# A nanobody against groES, one replacement at a time

An arginine sits in a loop near the start of the target, a eukaryotic groES protein. It offers a binder a positive charge, a long side chain to lean against and a backbone open to hydrogen bonds. Nearby strands add leucine and valine side chains.

The target sequence: MAQLMSVARRLKPLLDRVLVEKAVTPTVSAGGILLPETTTKVNSGVVVATGPGSKTKDGTLIPCDVKNGDTVLLPEYGGTPVKLEGHEGKEFLLYRNDDILGVLED

The starting binder, a 118-residue nanobody: EVQLVESGGGLVQPGGSLTLSCAASGFTFRVYIMAWYRQAPGKKRELVAGVDISGGMEYMDSVKGRFTISRDNAKNSVYLQMNSLRAEDTAVYYCAAIPYSSDDPAYWGQGTLVTVSS

A model of the two together, with the target as the first chain:
């Protein structure tokens, strides 16, 4: 199977790390009303990639709880910023699986 | 449910052009690498072109300069502009979605037939 080998360098997260692209906070509601700055900032993002998971001391793999494309709720702190070559206009963060607060389902 | 729906295939003369379209739904399109594959009868499916999550593009050698891949994240769509078509481009063309850090597609379309013949 042919692969995309000369596309920009891709980050493959190790262990239970999860690469997330942070969401842009909307300034306009679904009805077109401008939202005040005091509206609670939702710290969320979309999962771009996951690592294979963590291993127990006996070698059992514990996979990440999230998958590519999930919208996830993030803690205010703890994410490691990542600059990806070719993607300078996007905000990426690495989190450990256990630090992700939840999956937002629609 | 994930869907990738190709369109735009057909019969075209050598030297002609076609534009393939792929409409995606059921997944977060903008965080997937999108790609076109093709398969001629009796041959292995091969990667034709890919476009990453930030618009970086890659092509197989035989189509460079003739084919152009693009994506529109607002429309959840990926396109393949095929110019200067040759008989050897005859194949079923498949749209595919590849997770960012994977080498293998997670989702495939049903395919659209392109026939290049006199």
């Amino acid at each position: 199977m042919a692969q995309l080998m000369s596309v920009a360098r891709r980050l493959k997260p190790l262990l239970d790390r999860v690469l997330v692209e942070k969401a842009v906070t909307p300034t306009v509601s679904a009805g077109g009303i401008l939202l005040p700055e005091t509206t609670t900032k939702v710290n969320s993002g979309v999962v771009v990639a996951t690592g294979p998971g963590s291993k127990t001391k006996d070698g059992t793999l514990i996979p990440c709880d999230v998958k590519n494309g999930d919208t996830v709720l993030l803690p205010e702190y703890g994410g490691t910023p990542v600059k990806l070559e070719g993607h300078e206009g996007k905000e990426f963060l690495l989190y450990r699986n256990d630090d992700i607060l939840g999956v937002l389902e629609d | 449910e994930v869907q990738l729906v190709e369109s735009g295939g057909g019969l075209v003369q050598p030297g002609g052009s076609l534009t393939l379209s792929c409409a995606a739904s059921g997944f977060t399109f903008r965080v997937y690498i999108m790609a076109w594959y093709r398969q001629a009868p009796g041959k292995k499916r091969e990667l034709v072109a890919g476009v990453d999550i930030s618009g970086g593009m890659e092509y197989m050698d035989s189509v460079k300069g003739r084919f152009t891949i693009s994506r529109d994240n607002a429309k959840n769509s990926v396109y393949l502009q095929m110019n200067s078509l040759r008989a050897e481009d005859t194949a079923v063309y498949y749209c595919a979605a590849i997770p960012y850090s994977s080498d293998d597609p997670a989702y495939w379309g049903q395919g659209t037939l392109v026939t290049v013949s006199s």

All structures and outcomes here come from computation, with no affinity measured in a lab. Residues are numbered sequentially along each chain, not by an antibody scheme. Each mutant is made from the best design so far and compared with it.

## Ile33Glu

The binder's Ile33, in CDR1, rests against target Leu4. With glutamate in its place, predicted affinity holds steady. Glu33 forms a salt bridge with target Arg10, apparently an even trade for the hydrophobic contact, and isoleucine stays.

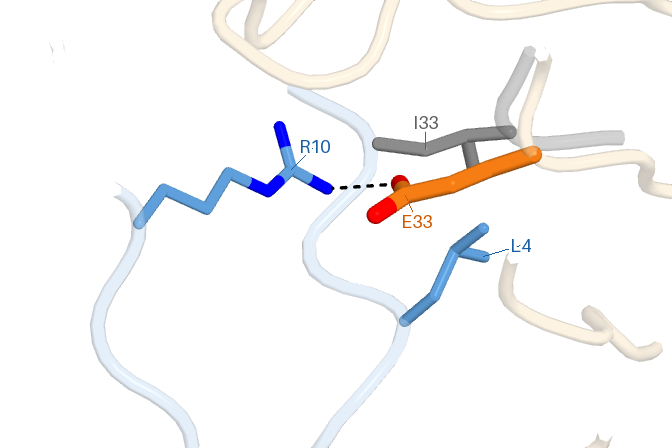
Ile33Glu near target Leu4 and Arg10, with the old side chain gray, the new one orange and target residues blue. Each close-up shows one of several predicted models, with close polar atoms joined by dashes; the text follows the consensus of the predictions, so the two can differ.

## Val31Gly

Val31, also in CDR1, lies against the target's Val46 and Val48. All told, the glycine mutant is predicted to bind far more weakly. It yields no reliable bound structure, but removing a side chain from this hydrophobic patch is a plausible cause.

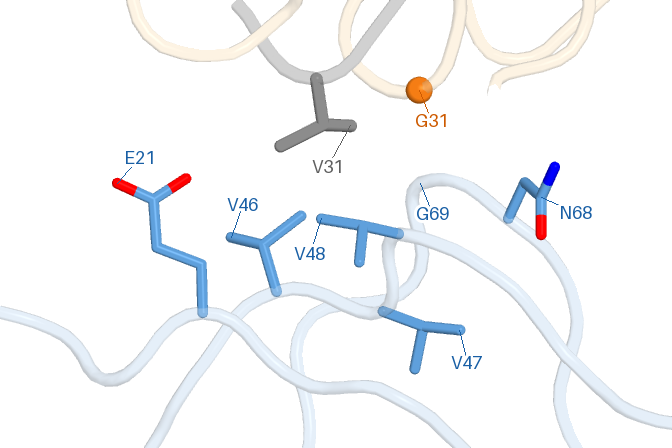
Val31Gly beside target Val46, Val48 and their neighbors.

## Arg30Tyr

CDR1's Arg30 pairs with target Glu21 but sits near the like charge of target Lys90. Tyrosine here neither helps nor hurts predicted binding. Its contact with target Val46, plus relief from repulsion, may offset the lost salt bridge. Arginine is retained.

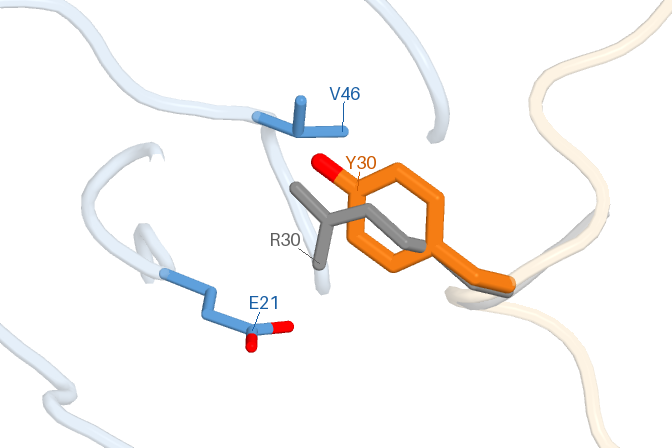
Arg30Tyr with target Glu21 and Val46.

## Tyr100Phe

In CDR3, Tyr100 touches target Arg10, Leu11, Leu19 and Val48. Its backbone hydrogen-bonds to Arg10, and its hydroxyl to the backbone of Leu11. Introducing phenylalanine increases predicted affinity, making this the best design so far.

The ring gives up Leu11, keeps its other partners and reaches target Leu84 and His87, while binder Ile53 gains contact with target Lys90. These largely nonpolar surroundings seem to suit a plain ring, even at the price of a hydrogen bond.

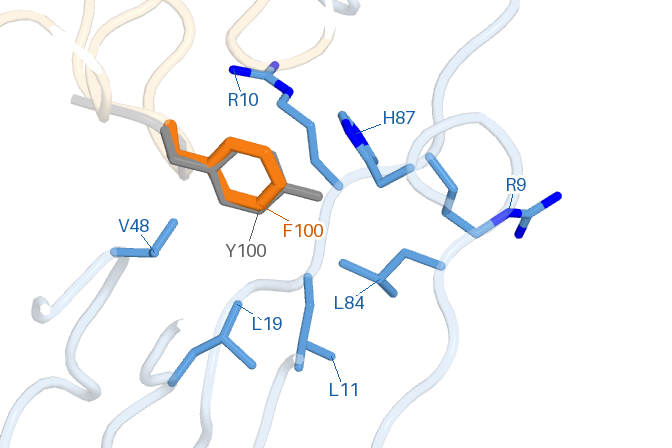
Tyr100Phe among target Arg10, Leu11, Leu19, Val48, Leu84 and His87.

## Asp52Tyr

Asp52, in CDR2, only grazes target Ala8 and His87. The binder with tyrosine here is a far weaker predicted hit than the best design so far. No dependable model of the complex emerges; perhaps the large ring has no room.

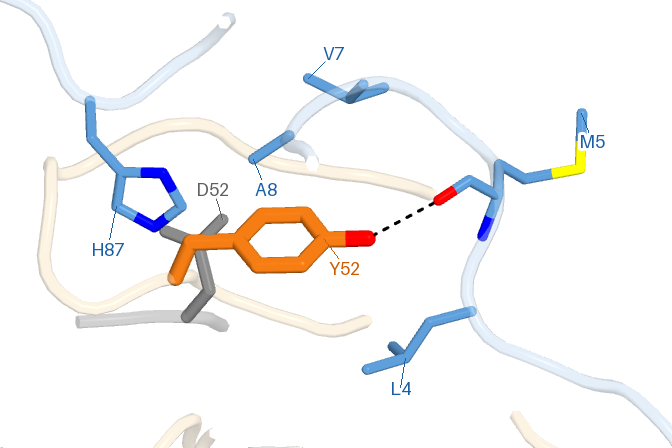
Asp52Tyr near target Val7, Ala8 and His87.

## Ile53Gln

Next along CDR2, Ile53 nestles against target His87, Lys90 and Phe92. When it becomes glutamine, predicted affinity falls. Gln53 merely brushes His87 and Lys90, and a new contact between binder Asp52 and target His87 does not make up the difference. A polar amide probably fits this surface less well than a branched hydrocarbon.

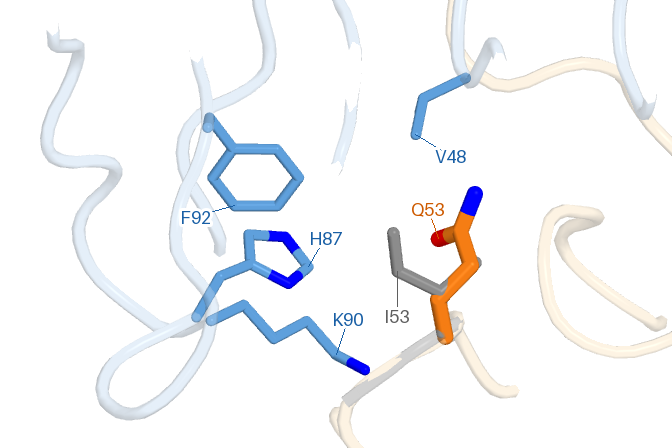
Ile53Gln with target His87, Lys90 and Phe92.

## Ser101Glu

CDR3's Ser101 touches target Lys12. Overall, the glutamate mutant is predicted to bind far more strongly, and it is carried forward.

Glu101 keeps that contact, adds target Ala49 and hydrogen-bonds to target Asn68. Binder Tyr32 now meets Asn68 too, and binder Phe100 meets Ala49, although binder Ile53 loses target Phe92. The longer side chain likely reaches a polar partner that serine cannot, and its negative charge may be welcome beside the lysine.

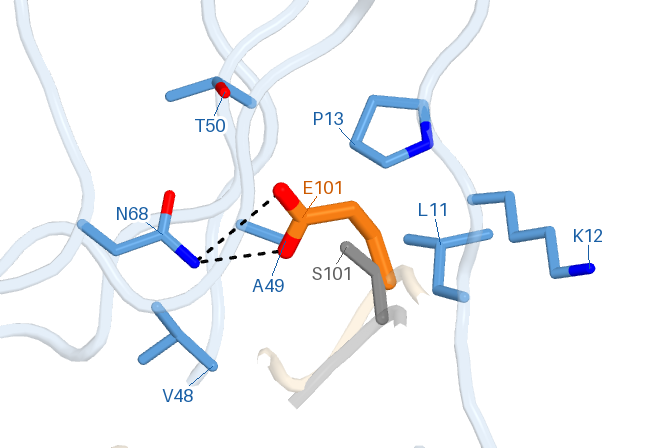
Ser101Glu with target Lys12, Ala49 and Asn68.

## Asp103Glu

Asp103, in CDR3, forms salt bridges with target Arg10 and Lys12. Lengthening it to glutamate makes no real difference to modelled binding. Glu103 retains only a faint contact with Arg10, so the contacts do not explain the tie. Aspartate stays.

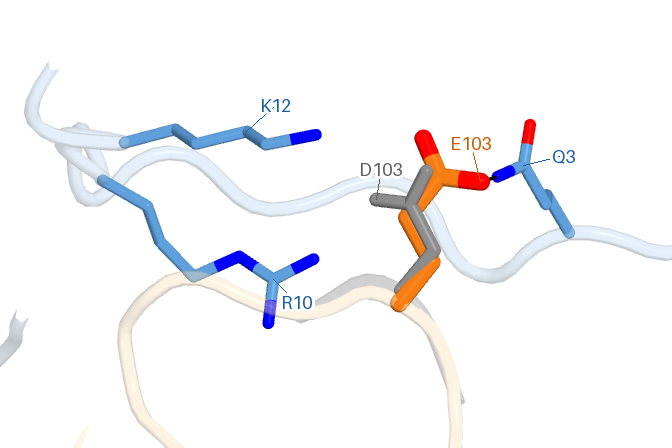
Asp103Glu near target Gln3, Arg10 and Lys12.

## Phe100Leu

The binder's Phe100 now contacts target Arg10, Leu11, Leu19, Val48, Ala49, Leu84 and His87. Putting leucine here sharply decreases predicted affinity. Leu100 holds on to Arg10 alone, and binder Ile33 loses its own contact with that arginine. Hydrophobicity seems insufficient without the breadth of a ring.

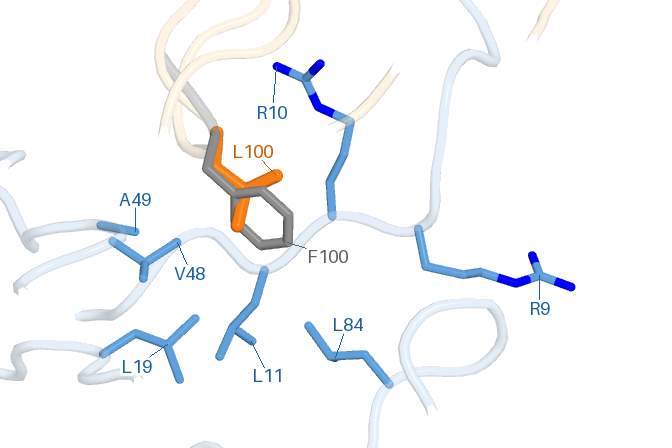
Phe100Leu among target Arg10, Leu19, Val48, Ala49 and Leu84.

## Ser54Pro

Ser54, in CDR2, sits against target His87 and hydrogen-bonds to it. The proline mutant is computed to be a far weaker binder. Pro54 touches target Ala8, Gly86 and His87, but the hydrogen bond is gone and binder Ile53 loses target Lys90. The missing hydroxyl and a constrained backbone could both contribute.

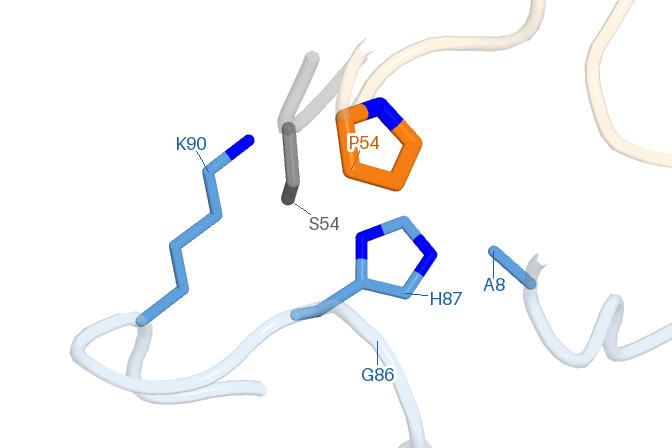
Ser54Pro with target Ala8, Gly86, His87 and Lys90.

## Met57Glu

CDR2's Met57 has no lasting contact with the target. Changed to glutamate, it leaves expected affinity about where it was. Glu57 finds no partner either, which likely explains the indifference, and methionine remains.

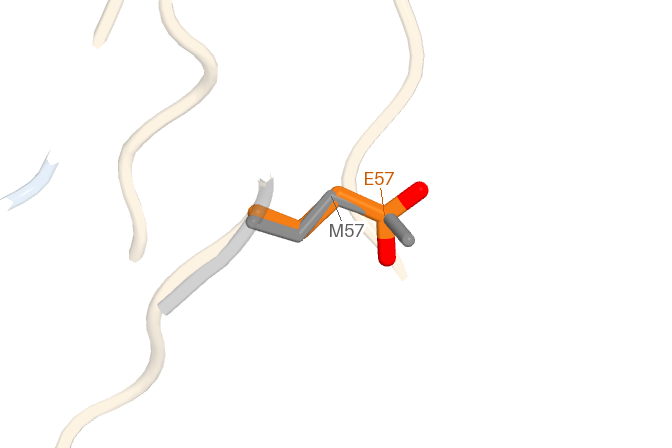
Met57Glu, with no target residue close enough to draw.

## Ser102Ala

Ser102, in CDR3, hydrogen-bonds through its backbone to target Arg10. On balance, the alanine mutant is predicted to bind no differently. The bond survives, although binder Ile33 slips away from Arg10. The hydroxyl appears dispensable, but the replacement is not kept.

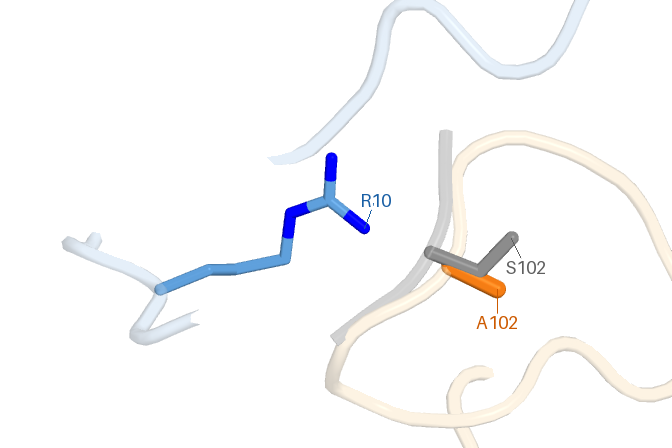
Ser102Ala beside target Arg10.

## Gly56Asn

Gly56, in CDR2, makes no consistent contact with the target. Asparagine at this position helps predicted binding and joins the best design so far. Asn56 lies against target Val7 and Ala8 and hydrogen-bonds to the backbone of target Gly86. It probably helps by spanning separate target loops from a previously idle position.

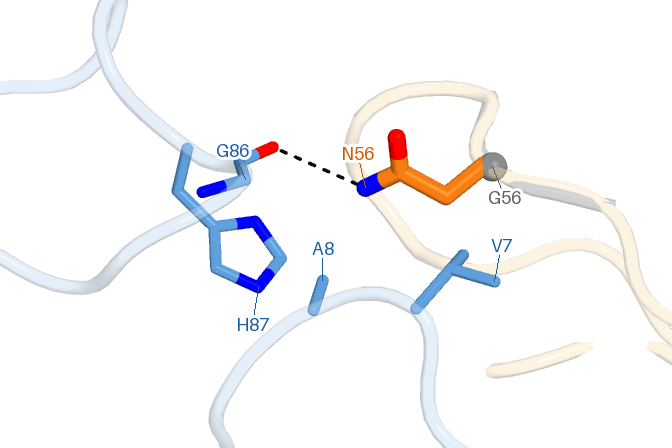
Gly56Asn with target Val7, Ala8, Gly86 and His87.

## Phe100Tyr

In the updated binder, Phe100 touches target Arg10, Leu19, Val48, Ala49, Leu84 and His87. Restoring tyrosine decreases predicted affinity. Tyr100 loses Ala49, Leu84 and His87, and its earlier hydrogen bond to target Leu11 does not return. Again, the hydroxyl seems to keep the ring from settling fully.

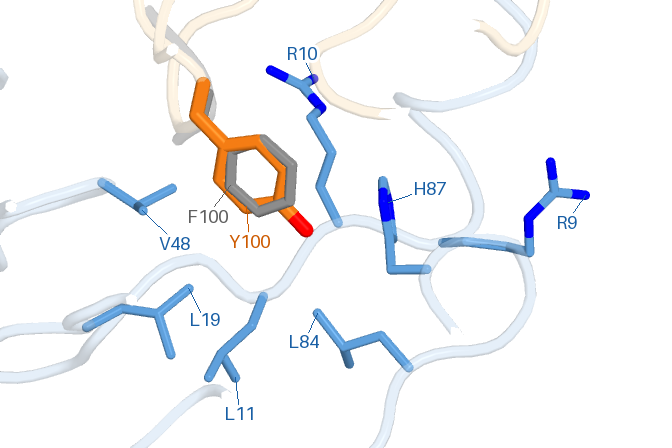
Phe100Tyr among target Arg10, Leu19, Val48, Leu84 and His87.

## Glu101Met

The binder's Glu101 touches target Lys12 and Ala49 and hydrogen-bonds to Asn68. With methionine, the binder is a much weaker predicted hit.

Met101 keeps Ala49 but trades the others for target Arg10, Leu11 and Leu84. Binder Phe100 gains target Phe92 while losing its packing against Arg10, Leu19 and Ala49. Besides giving up the hydrogen bond, methionine may be intruding on the ring's space.

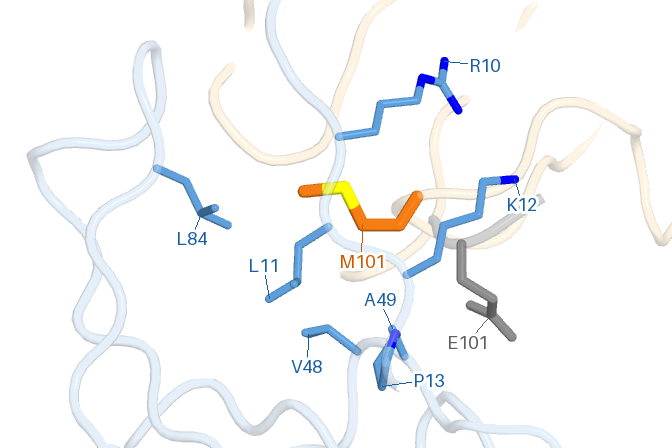
Glu101Met near target Arg10, Leu11, Lys12, Ala49 and Leu84.

## Tyr32Asn

Tyr32, in CDR1, leans on target Asn68. With asparagine as the replacement, modelled affinity drops. Asn32 hardly reaches that residue, suggesting it is too short to stand in for the ring.

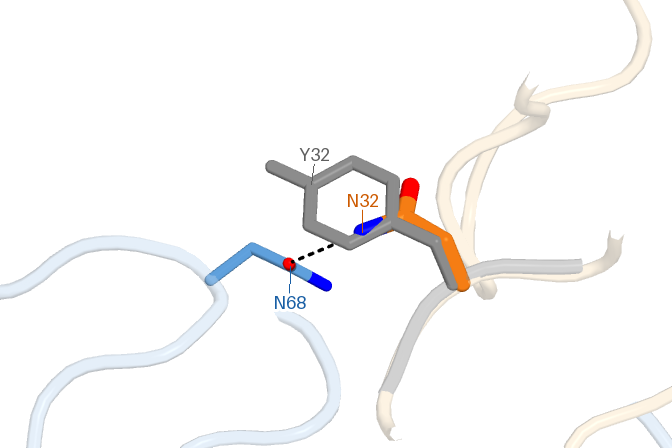
Tyr32Asn beside target Asn68.

## Glu58Ser

CDR2's Glu58 runs along target Met5, Ser6 and Val7, hydrogen-bonding to the backbone of Met5 and Ser6. In the end, the serine mutant is predicted to bind about as well. Ser58 only skims target Ser6, and binder Leu47 loses target Leu4. The contacts leave this tolerance unexplained, and glutamate stays.

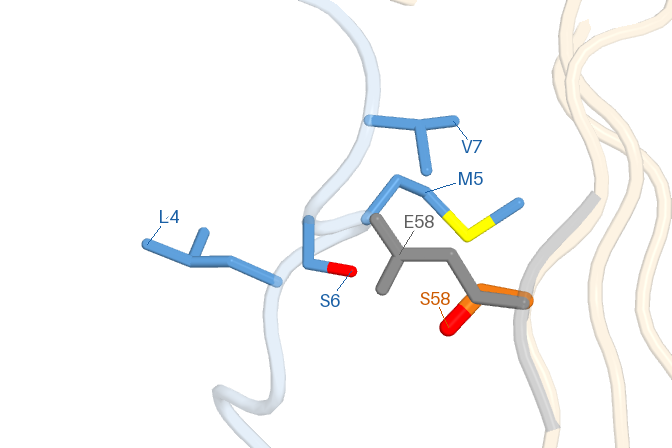
Glu58Ser along target Leu4, Met5, Ser6 and Val7.

## Glu101Tyr

Tyrosine now replaces the binder's Glu101, the partner of target Lys12, Ala49 and Asn68. This hurts predicted binding badly.

Tyr101 still touches Lys12 and Ala49 but makes no hydrogen bond to Asn68. Other binder residues lose target partners too: Tyr32 leaves Asn68, Phe100 leaves Ala49, and Asp103 drops its salt bridge to Lys12. Glutamate appears to support a wider network.

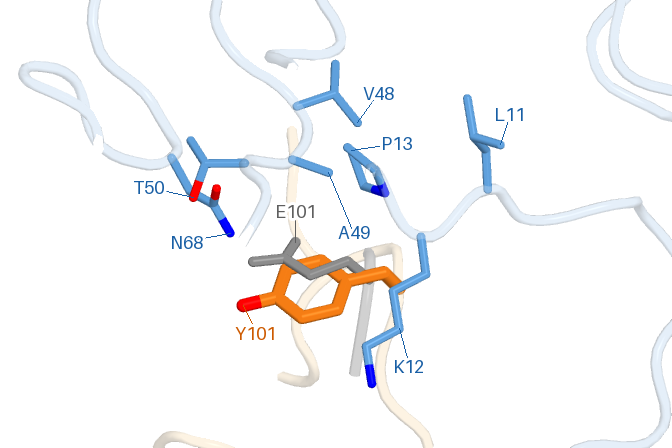
Glu101Tyr with target Lys12, Ala49 and Asn68.

## Glu101Ile

Isoleucine takes the place of the same glutamate, amid target Lys12, Ala49 and Asn68. Introducing it greatly decreases predicted affinity. Like tyrosine, it keeps Lys12 and Ala49, misses Asn68 and costs the same neighboring contacts. Similar losses from such different shapes suggest that glutamate's hydrogen bond, and perhaps its charge, matter more than filling the space.

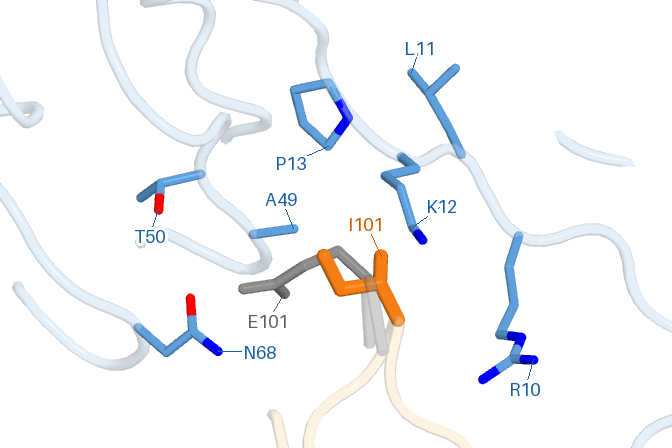
Glu101Ile near target Lys12, Ala49 and Asn68.

## The best design overall

The best design combines Gly56Asn, Tyr100Phe and Ser101Glu. It is predicted to bind far better than the starting nanobody, and its interface is modelled with confidence.

Its sequence: EVQLVESGGGLVQPGGSLTLSCAASGFTFRVYIMAWYRQAPGKKRELVAGVDISGNMEYMDSVKGRFTISRDNAKNSVYLQMNSLRAEDTAVYYCAAIPFESDDPAYWGQGTLVTVSS

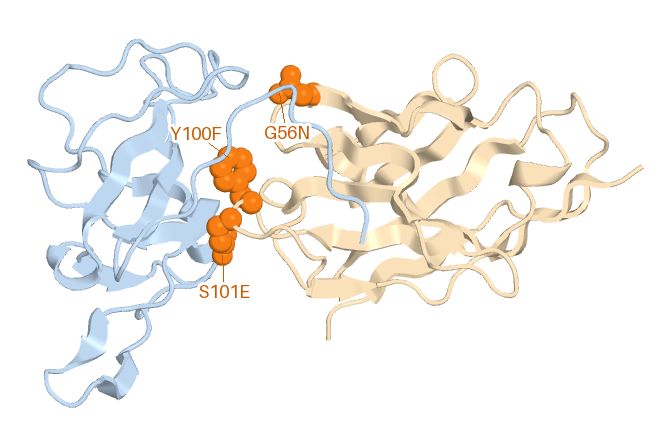
The final complex, with the target pale blue, the binder pale orange and side chains that differ from the start as orange spheres.

## What this target wants from a binder

In CDR3, the predictions favor phenylalanine at 100, spread over the patch around target Leu19, Val48 and Leu84, and glutamate at 101, reaching target Asn68 beside Lys12. At 100, tyrosine fares worse and leucine far worse. At 101, serine, methionine, tyrosine and isoleucine all fall far short.

In CDR1, they favor a hydrophobic Val31 and the ring of Tyr32, and shrinking either is costly. In CDR2, they favor a nonpolar Ile53 followed by small hydrogen-bonding residues: Ser54 for target His87, and Asn56 for the backbone of target Gly86. Tyrosine at 52, glutamine at 53 and proline at 54 are best avoided.

Binder positions 30, 33, 57, 58, 102 and 103 each tolerate the one replacement tried, even where a salt bridge disappears. Predicted binding seems to rest more on a well-seated ring, close hydrophobic contacts and particular hydrogen bonds than on those charge pairs.